The binder covered a mostly helical surface of a hemerythrin-like protein from Rhodospirillales, where hydrophobic side chains lay among charged ones.

Target sequence: MNQTNPLPEWTDDLSVNVEIIDEDHQAFFRLAALMNDVTSTPDNDQPYLIETSINILEEYIEGHFLREQKAMAKADYAYLVEHIAAHDAFADRVTRIIQDYRQTGSIEKIGTLAHLVTDWLNNHIRVVDAQYKGILTNANVDDRPLVYMAAGLDTELVS

Starting minibinder, 73 residues: SREEQRRVLRFFLTRLGFSDEDIERILDAFDRVRSPEDLEELEEMVYEMMDDIPNPDVMITEAFVFFLARLQQ

In silico complex, binder last:
Amino acid sequence: MNQTNPLPEWTDDLSVNVEIIDEDHQAFFRLAALMNDVTSTPDNDQPYLIETSINILEEYIEGHFLREQKAMAKADYAYLVEHIAAHDAFADRVTRIIQDYRQTGSIEKIGTLAHLVTDWLNNHIRVVDAQYKGILTNANVDDRPLVYMAAGLDTELVS
Amino acid sequence: SREEQRRVLRFFLTRLGFSDEDIERILDAFDRVRSPEDLEELEEMVYEMMDDIPNPDVMITEAFVFFLARLQQ
């Protein structure tokens, strides 16, 4: 008997051979697992746990996509426009699920979001990110932590 | 509220592998953050504690600590 479908997890074959990007990807899988854990944990604080997770997810999406897109632009990557379009489509899907949760209060939407993130990321890395292997390298990526990437326009605000 | 923020931080730190003892120390330091210097000290404390955790989730831990500390300001 299986009470929950296990989320996809990071595997070493998902590496794109860029350390900070691999760390970003691992963080997404871990965050999704935490979000899924929140949905299965009855708690008076569950709405606050969910909102905190959502806010961090949104920062991660923004910071990670900015990191990849800046590196692709710096490398004159031929498929940058298509890659940005894929990122935008995913971000829109995430936003719609978050809005639906906020309108309905449906906890199941957060489980749906966790699966969307991990399923999309697994496929995106294997099919789309793989195309930039050897082009993006440790030498041409901005390697700041994700929270600074998302807030990087205003780095003067924090530490 | 402050109590809610403390419970949220405890929830995630437990799942990120911190001991109950270390969590209480983090929460006490979190309650005292009033300046950028206090935030830096909290961050250093959390980093030192992660040295004792196998394969720590550094990015996620930073995100939760920074996010919640910003809510207090």

All structures and changes in binding described here were predicted, not measured.

Binder helix 1 lay against target L34, V38, Y48, L49 and T52, while helix 4 covered target A27, L31, I56 and Y60 and reached L146 and V147. Every edit was made in the binder, and each variant was compared with the reference, the best design up to that point.

## Variant 1: positions 4, 11 and 66

E4->Q/F11->M/F66->Y changed a glutamate hydrogen-bonded to target Y48, a ring resting on target V38, T41 and L49, and another on target V147. The calculation disfavored the variant. It could not be placed reliably on the target, so no contacts were available to explain the loss.

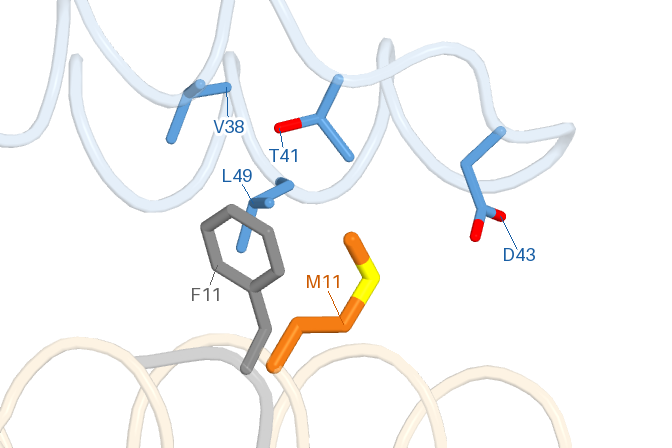
F11->M, with the old side chain in gray, the new in orange, and target V38, T41, D43 and L49 in blue. Throughout, dashed lines are the polar contacts of just the one model drawn; the description keeps to bonds found in a majority of the models.

## Variant 2: positions 4, 11 and 67

E4->M/F11->L/F67->R altered the same two helix 1 residues, plus a ring lying on target T52, N55 and I56. This combination was strongly disfavored, and its binding mode was uncertain. Putting a charge against I56 may have been costly, but that edit was not tested alone.

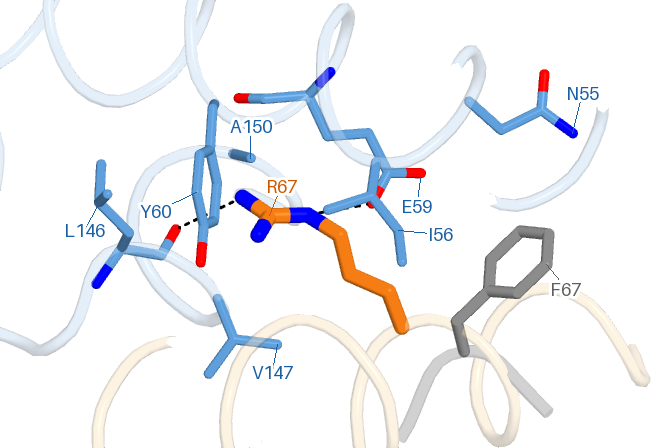
F67->R near target N55, I56, E59 and Y60.

## Variant 3: position 62

E62->R reversed the charge of a helix 4 residue that only grazed target P145. The calculation favored it, and it became the reference. Arginine made the same marginal contact, leaving the gain unexplained.

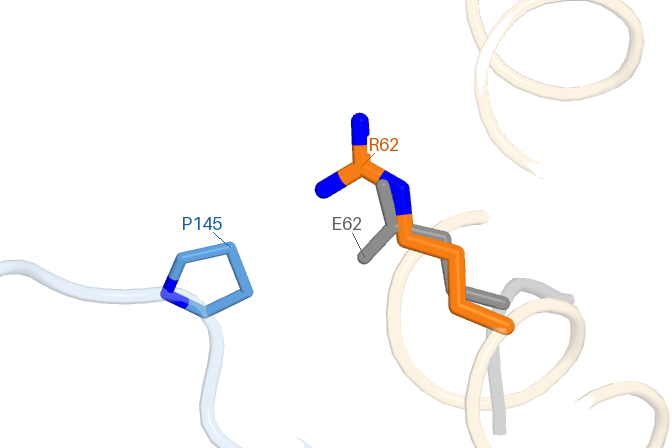
E62->R beside target P145.

## Variant 4: positions 16, 66 and 67

L16->M/F66->N/F67->T replaced a leucine at the fringe of target R30 and L34, along with the rings covering target V147, T52, N55 and I56. The variant was heavily disfavored. No dependable complex emerged, though exchanging two aromatics for small polar groups plausibly removed useful hydrophobic surface.

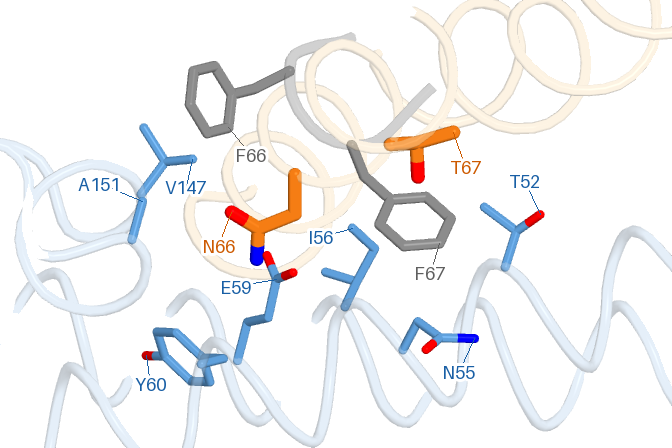
F66->N/F67->T, laid onto the earlier design's pose, with target T52, N55, I56 and V147.

## Variant 5: position 11

F11->Y added a hydroxyl to the ring on target V38, T41 and L49. The calculation was indifferent, and the reference stayed. Tyrosine kept V38 and L49 but traded T41 for a hydrogen bond to target D37. That bond may only have repaid the cost of taking polar groups out of water.

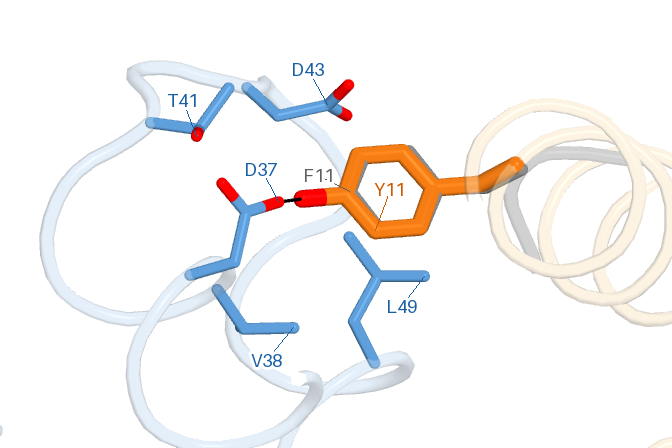
F11->Y among target D37, V38, T41 and L49.

## Variant 6: positions 7, 12 and 57

R7->Y/F12->M/D57->E changed the salt-bridge partners of target D45 and R30, and a ring set against target L34, V38 and L49. The result was disfavored. Binder E57 preserved the bridge to R30, while Y7 exchanged its bridge for a hydrogen bond to target D43 and nearby packing. Binder M12 reached only L34. Either thinner packing or the lost charge pair could have been responsible.

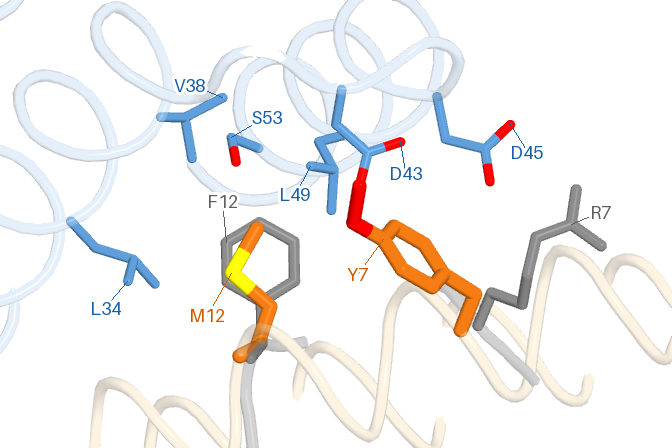
R7->Y/F12->M with target L34, V38, D43, D45 and L49.

## Variant 7: positions 4, 11 and 60

Before E4->Q/F11->Y/I60->L, the glutamate leaned on target Y48, the ring on V38, T41 and L49, and the isoleucine on A27, R30 and L31. The calculation favored the trio, and all three edits were carried forward.

Binder Q4 hydrogen-bonded to target D45, and Y11 held V38 and L49. Binder L60 left A27 but gained packing and a backbone hydrogen bond with target Y60, while binder F12 picked up target T52. Since F11->Y alone had been neutral, the gain probably involved one or both of the other edits.

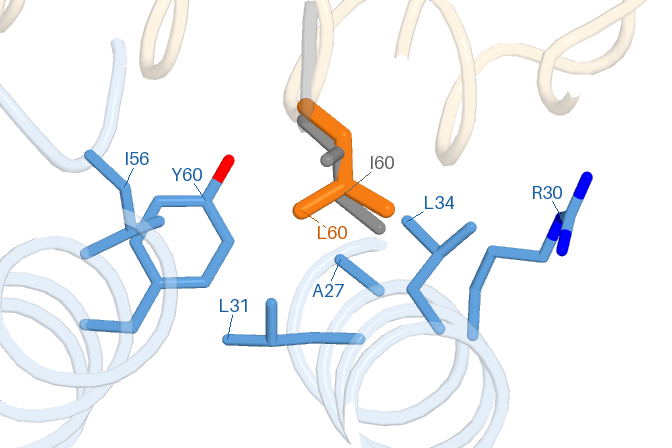
I60->L amid target A27, R30, L31 and Y60.

## Variant 8: positions 12, 60 and 70

F12->L/L60->M/R70->K replaced the ring on target L34, V38, L49 and T52, the leucine on target R30, L31 and Y60, and an arginine paired with target E59. It was strongly disfavored. The binder shifted, with K70 still bridging to E59, M60 lying on R30 and L34, and L12 retaining only L34. As in variant 6, loss of the ring at position 12 was a suspect, though never isolated.

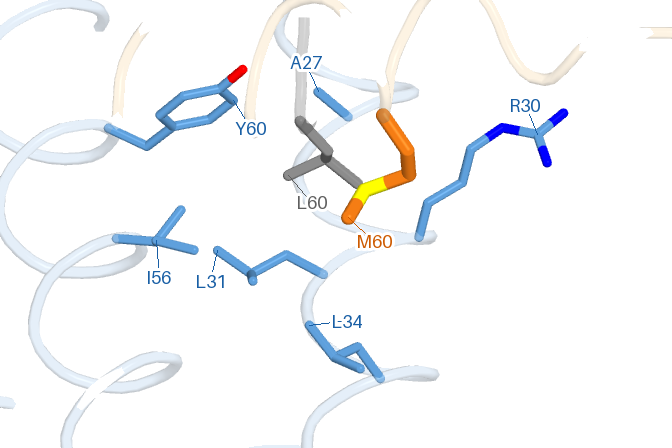
L60->M with target R30, L31, L34 and Y60.

## Variant 9: position 5

Q5->R put a charge on a helix 1 residue with no lasting target contact. The calculation disfavored it. Arginine found no partner either, and binder R15 lost its backbone hydrogen bond to target R30. Any effect seemed indirect.

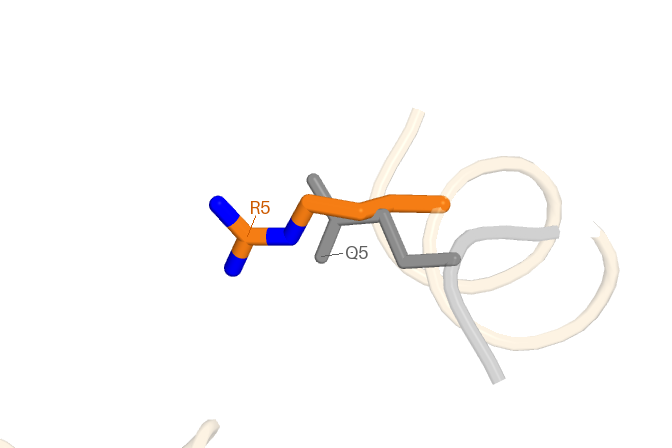
Q5->R, with no target residue close enough to draw.

## Variant 10: position 55

N55->D made a loop residue acidic where it brushed target E23. Predicted binding was essentially unchanged, and the edit was not kept. Aspartate had no stable contact. The R15 backbone bond vanished here too, suggesting that its loss alone did not explain variant 9.

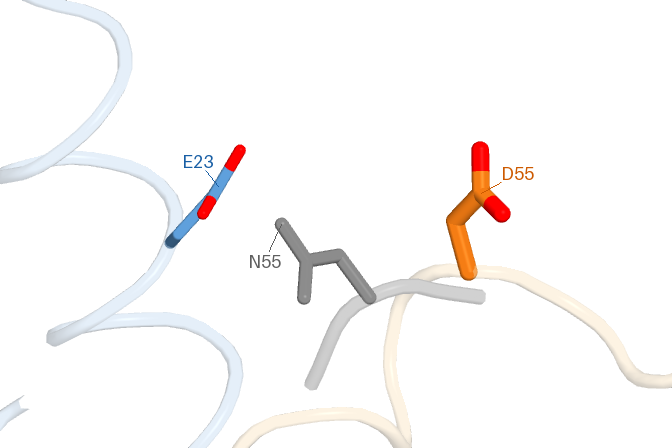
N55->D near target E23.

## Variant 11: position 7

R7->L replaced the arginine salt-bridged to target D45. This edit was disfavored. Leucine still touched D45, but binder F12 lost target T52. A hydrocarbon cannot complement a carboxylate, so the missing charge pair was the likely cause, consistent with the earlier tyrosine here.

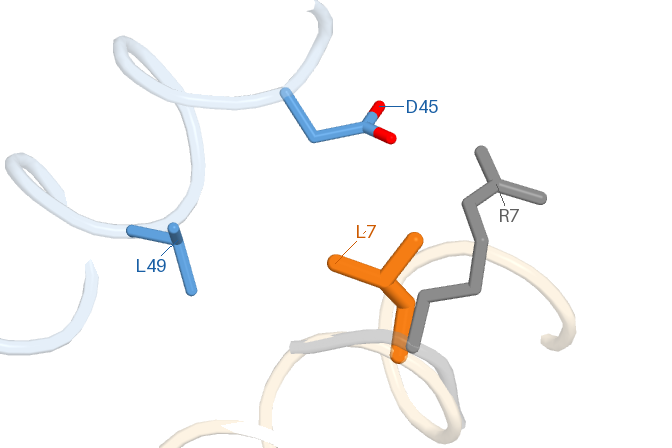
R7->L beside target D45 and L49.

## Variant 12: position 9

L9->I moved the branch point of a helix 1 side chain that did not engage the target. The calculation strongly favored it, making it the new reference.

Isoleucine also stayed out of the interface, yet contacts changed elsewhere. Binder R7, M59 and L60 gained packing on target D45, P145 and I56, respectively. Binder V8 lost target T52, F12 lost V38, and R15 lost its backbone bond to R30. Altered packing within the binder may have adjusted its helices, but these mixed changes did not explain so large a gain.

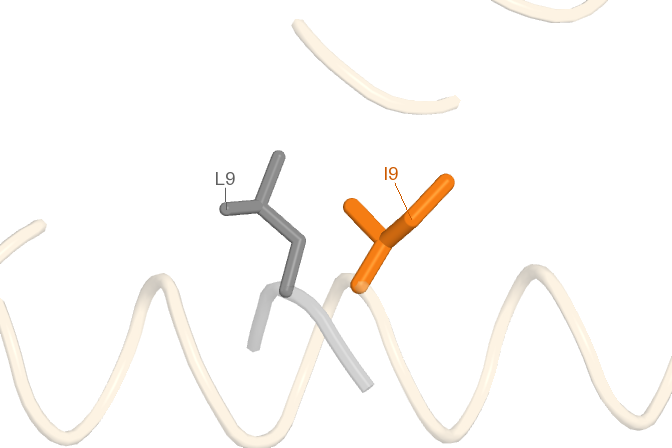
L9->I, with no target residue near enough to show.

## Variant 13: position 62

R62->M removed an arginine that by now lay on target P145 and hydrogen-bonded to Y148. The variant was sharply disfavored. Methionine made no persistent contact, binder F66 lost target L153, and binder L60 moved from target I56 to R30 and L31. The hold on the region around P145 had probably loosened.

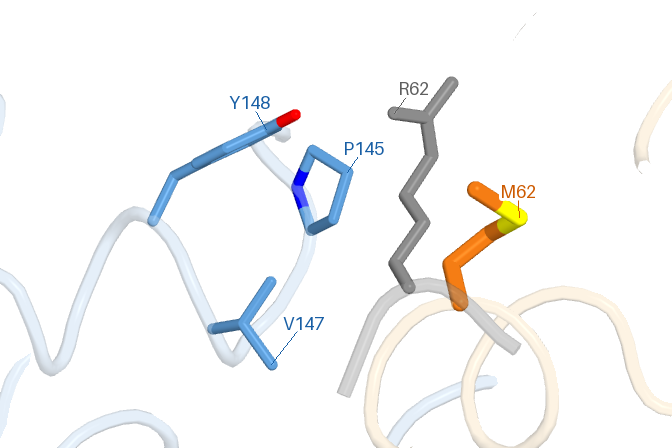
R62->M with target P145, V147 and Y148.

## Variant 14: position 8

V8->P changed a helix 1 valine resting on target L49. The calculation disfavored it. In a shifted pose, proline met target Y48 and made a backbone hydrogen bond to T52, while binder Q4 lost target D45 and Y48. Proline lacks the amide hydrogen that a helix uses, so distortion was a likely cause.

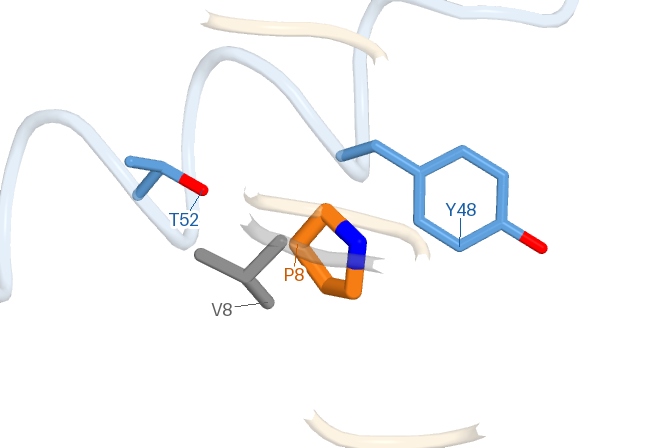
V8->P near target Y48 and T52, with the old binder laid onto the new pose.

## Variant 15: position 62

R62->E restored the original glutamate in place of the arginine on target P145 and Y148. It was neither favored nor disfavored, so arginine stayed. Glutamate kept P145 without the Y148 bond, implying that the bond was dispensable and that arginine's earlier advantage depended on context. Either charge apparently suited this site better than methionine.

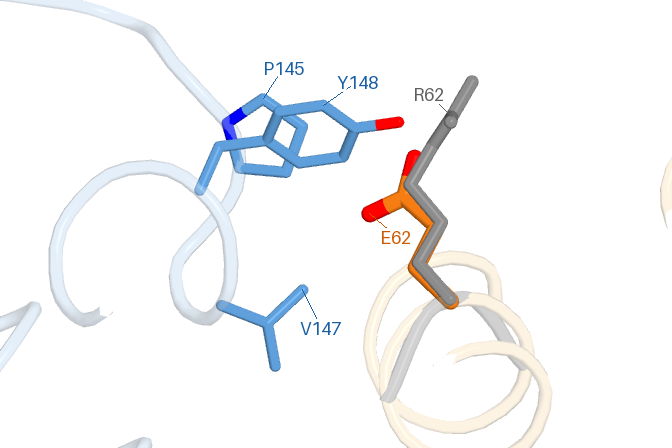
R62->E with target P145, V147 and Y148.

## Variant 16: position 67

F67->Y added a hydroxyl to the ring on target T52. The calculation showed no clear preference, and the reference stood. Tyrosine kept the packing and hydrogen-bonded to T52, while binder Q4 lost its bond to target D45, perhaps an even trade.

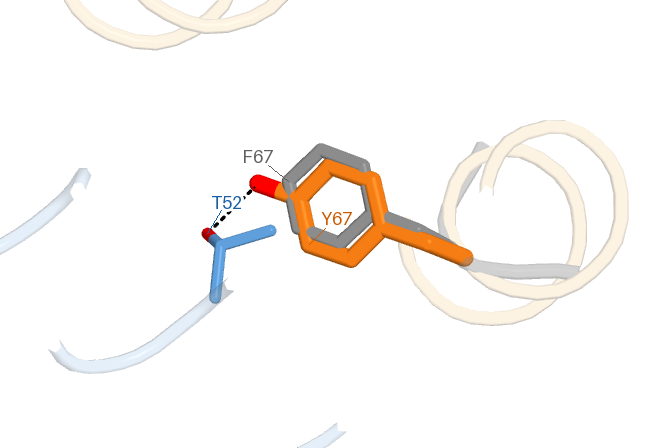
F67->Y beside target T52.

## The resulting design

The best design was variant 12, which carried E4->Q/L9->I/F11->Y/I60->L/E62->R. The calculation strongly favored it over the start, and its interface was confidently predicted.

Final sequence: SREQQRRVIRYFLTRLGFSDEDIERILDAFDRVRSPEDLEELEEMVYEMMDDIPNPDVMLTRAFVFFLARLQQ

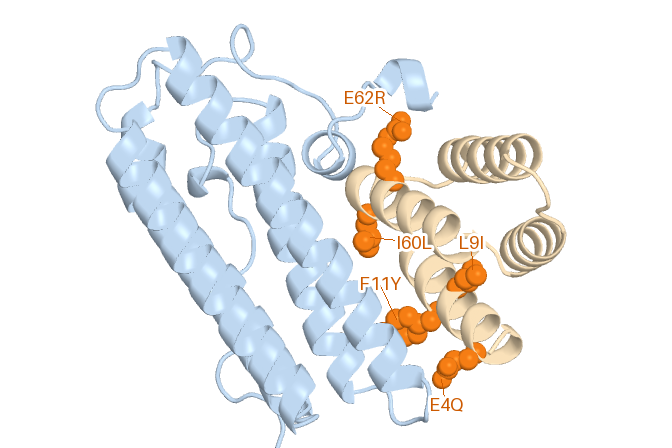
The final complex, with the target in pale blue, the binder in pale orange, and side chains that differ from the start as orange spheres.

## What this target wanted

The predictions favored hydrophobic coverage from both binder helices. On helix 1, V8, Y11 and F12 covered target L34, V38, L49 and T52. On helix 4, M59, L60, A63, F66 and F67 covered target A27, T52, I56 and P145 to Y148. Phenylalanine and tyrosine served about equally at binder positions 11 and 67.

Around this core, binder R7, R15, D57 and R70 paired with target D45, D37, R30 and E59, respectively, although only R7 was tested alone. The predictions also preferred a charged residue to methionine at binder position 62, and isoleucine to leucine at position 9, outside the interface.

They argued against uncharged residues at binder position 7, proline at 8 and arginine at 5. Every variant that removed an interface aromatic ring was also disfavored, though always in combination with other edits.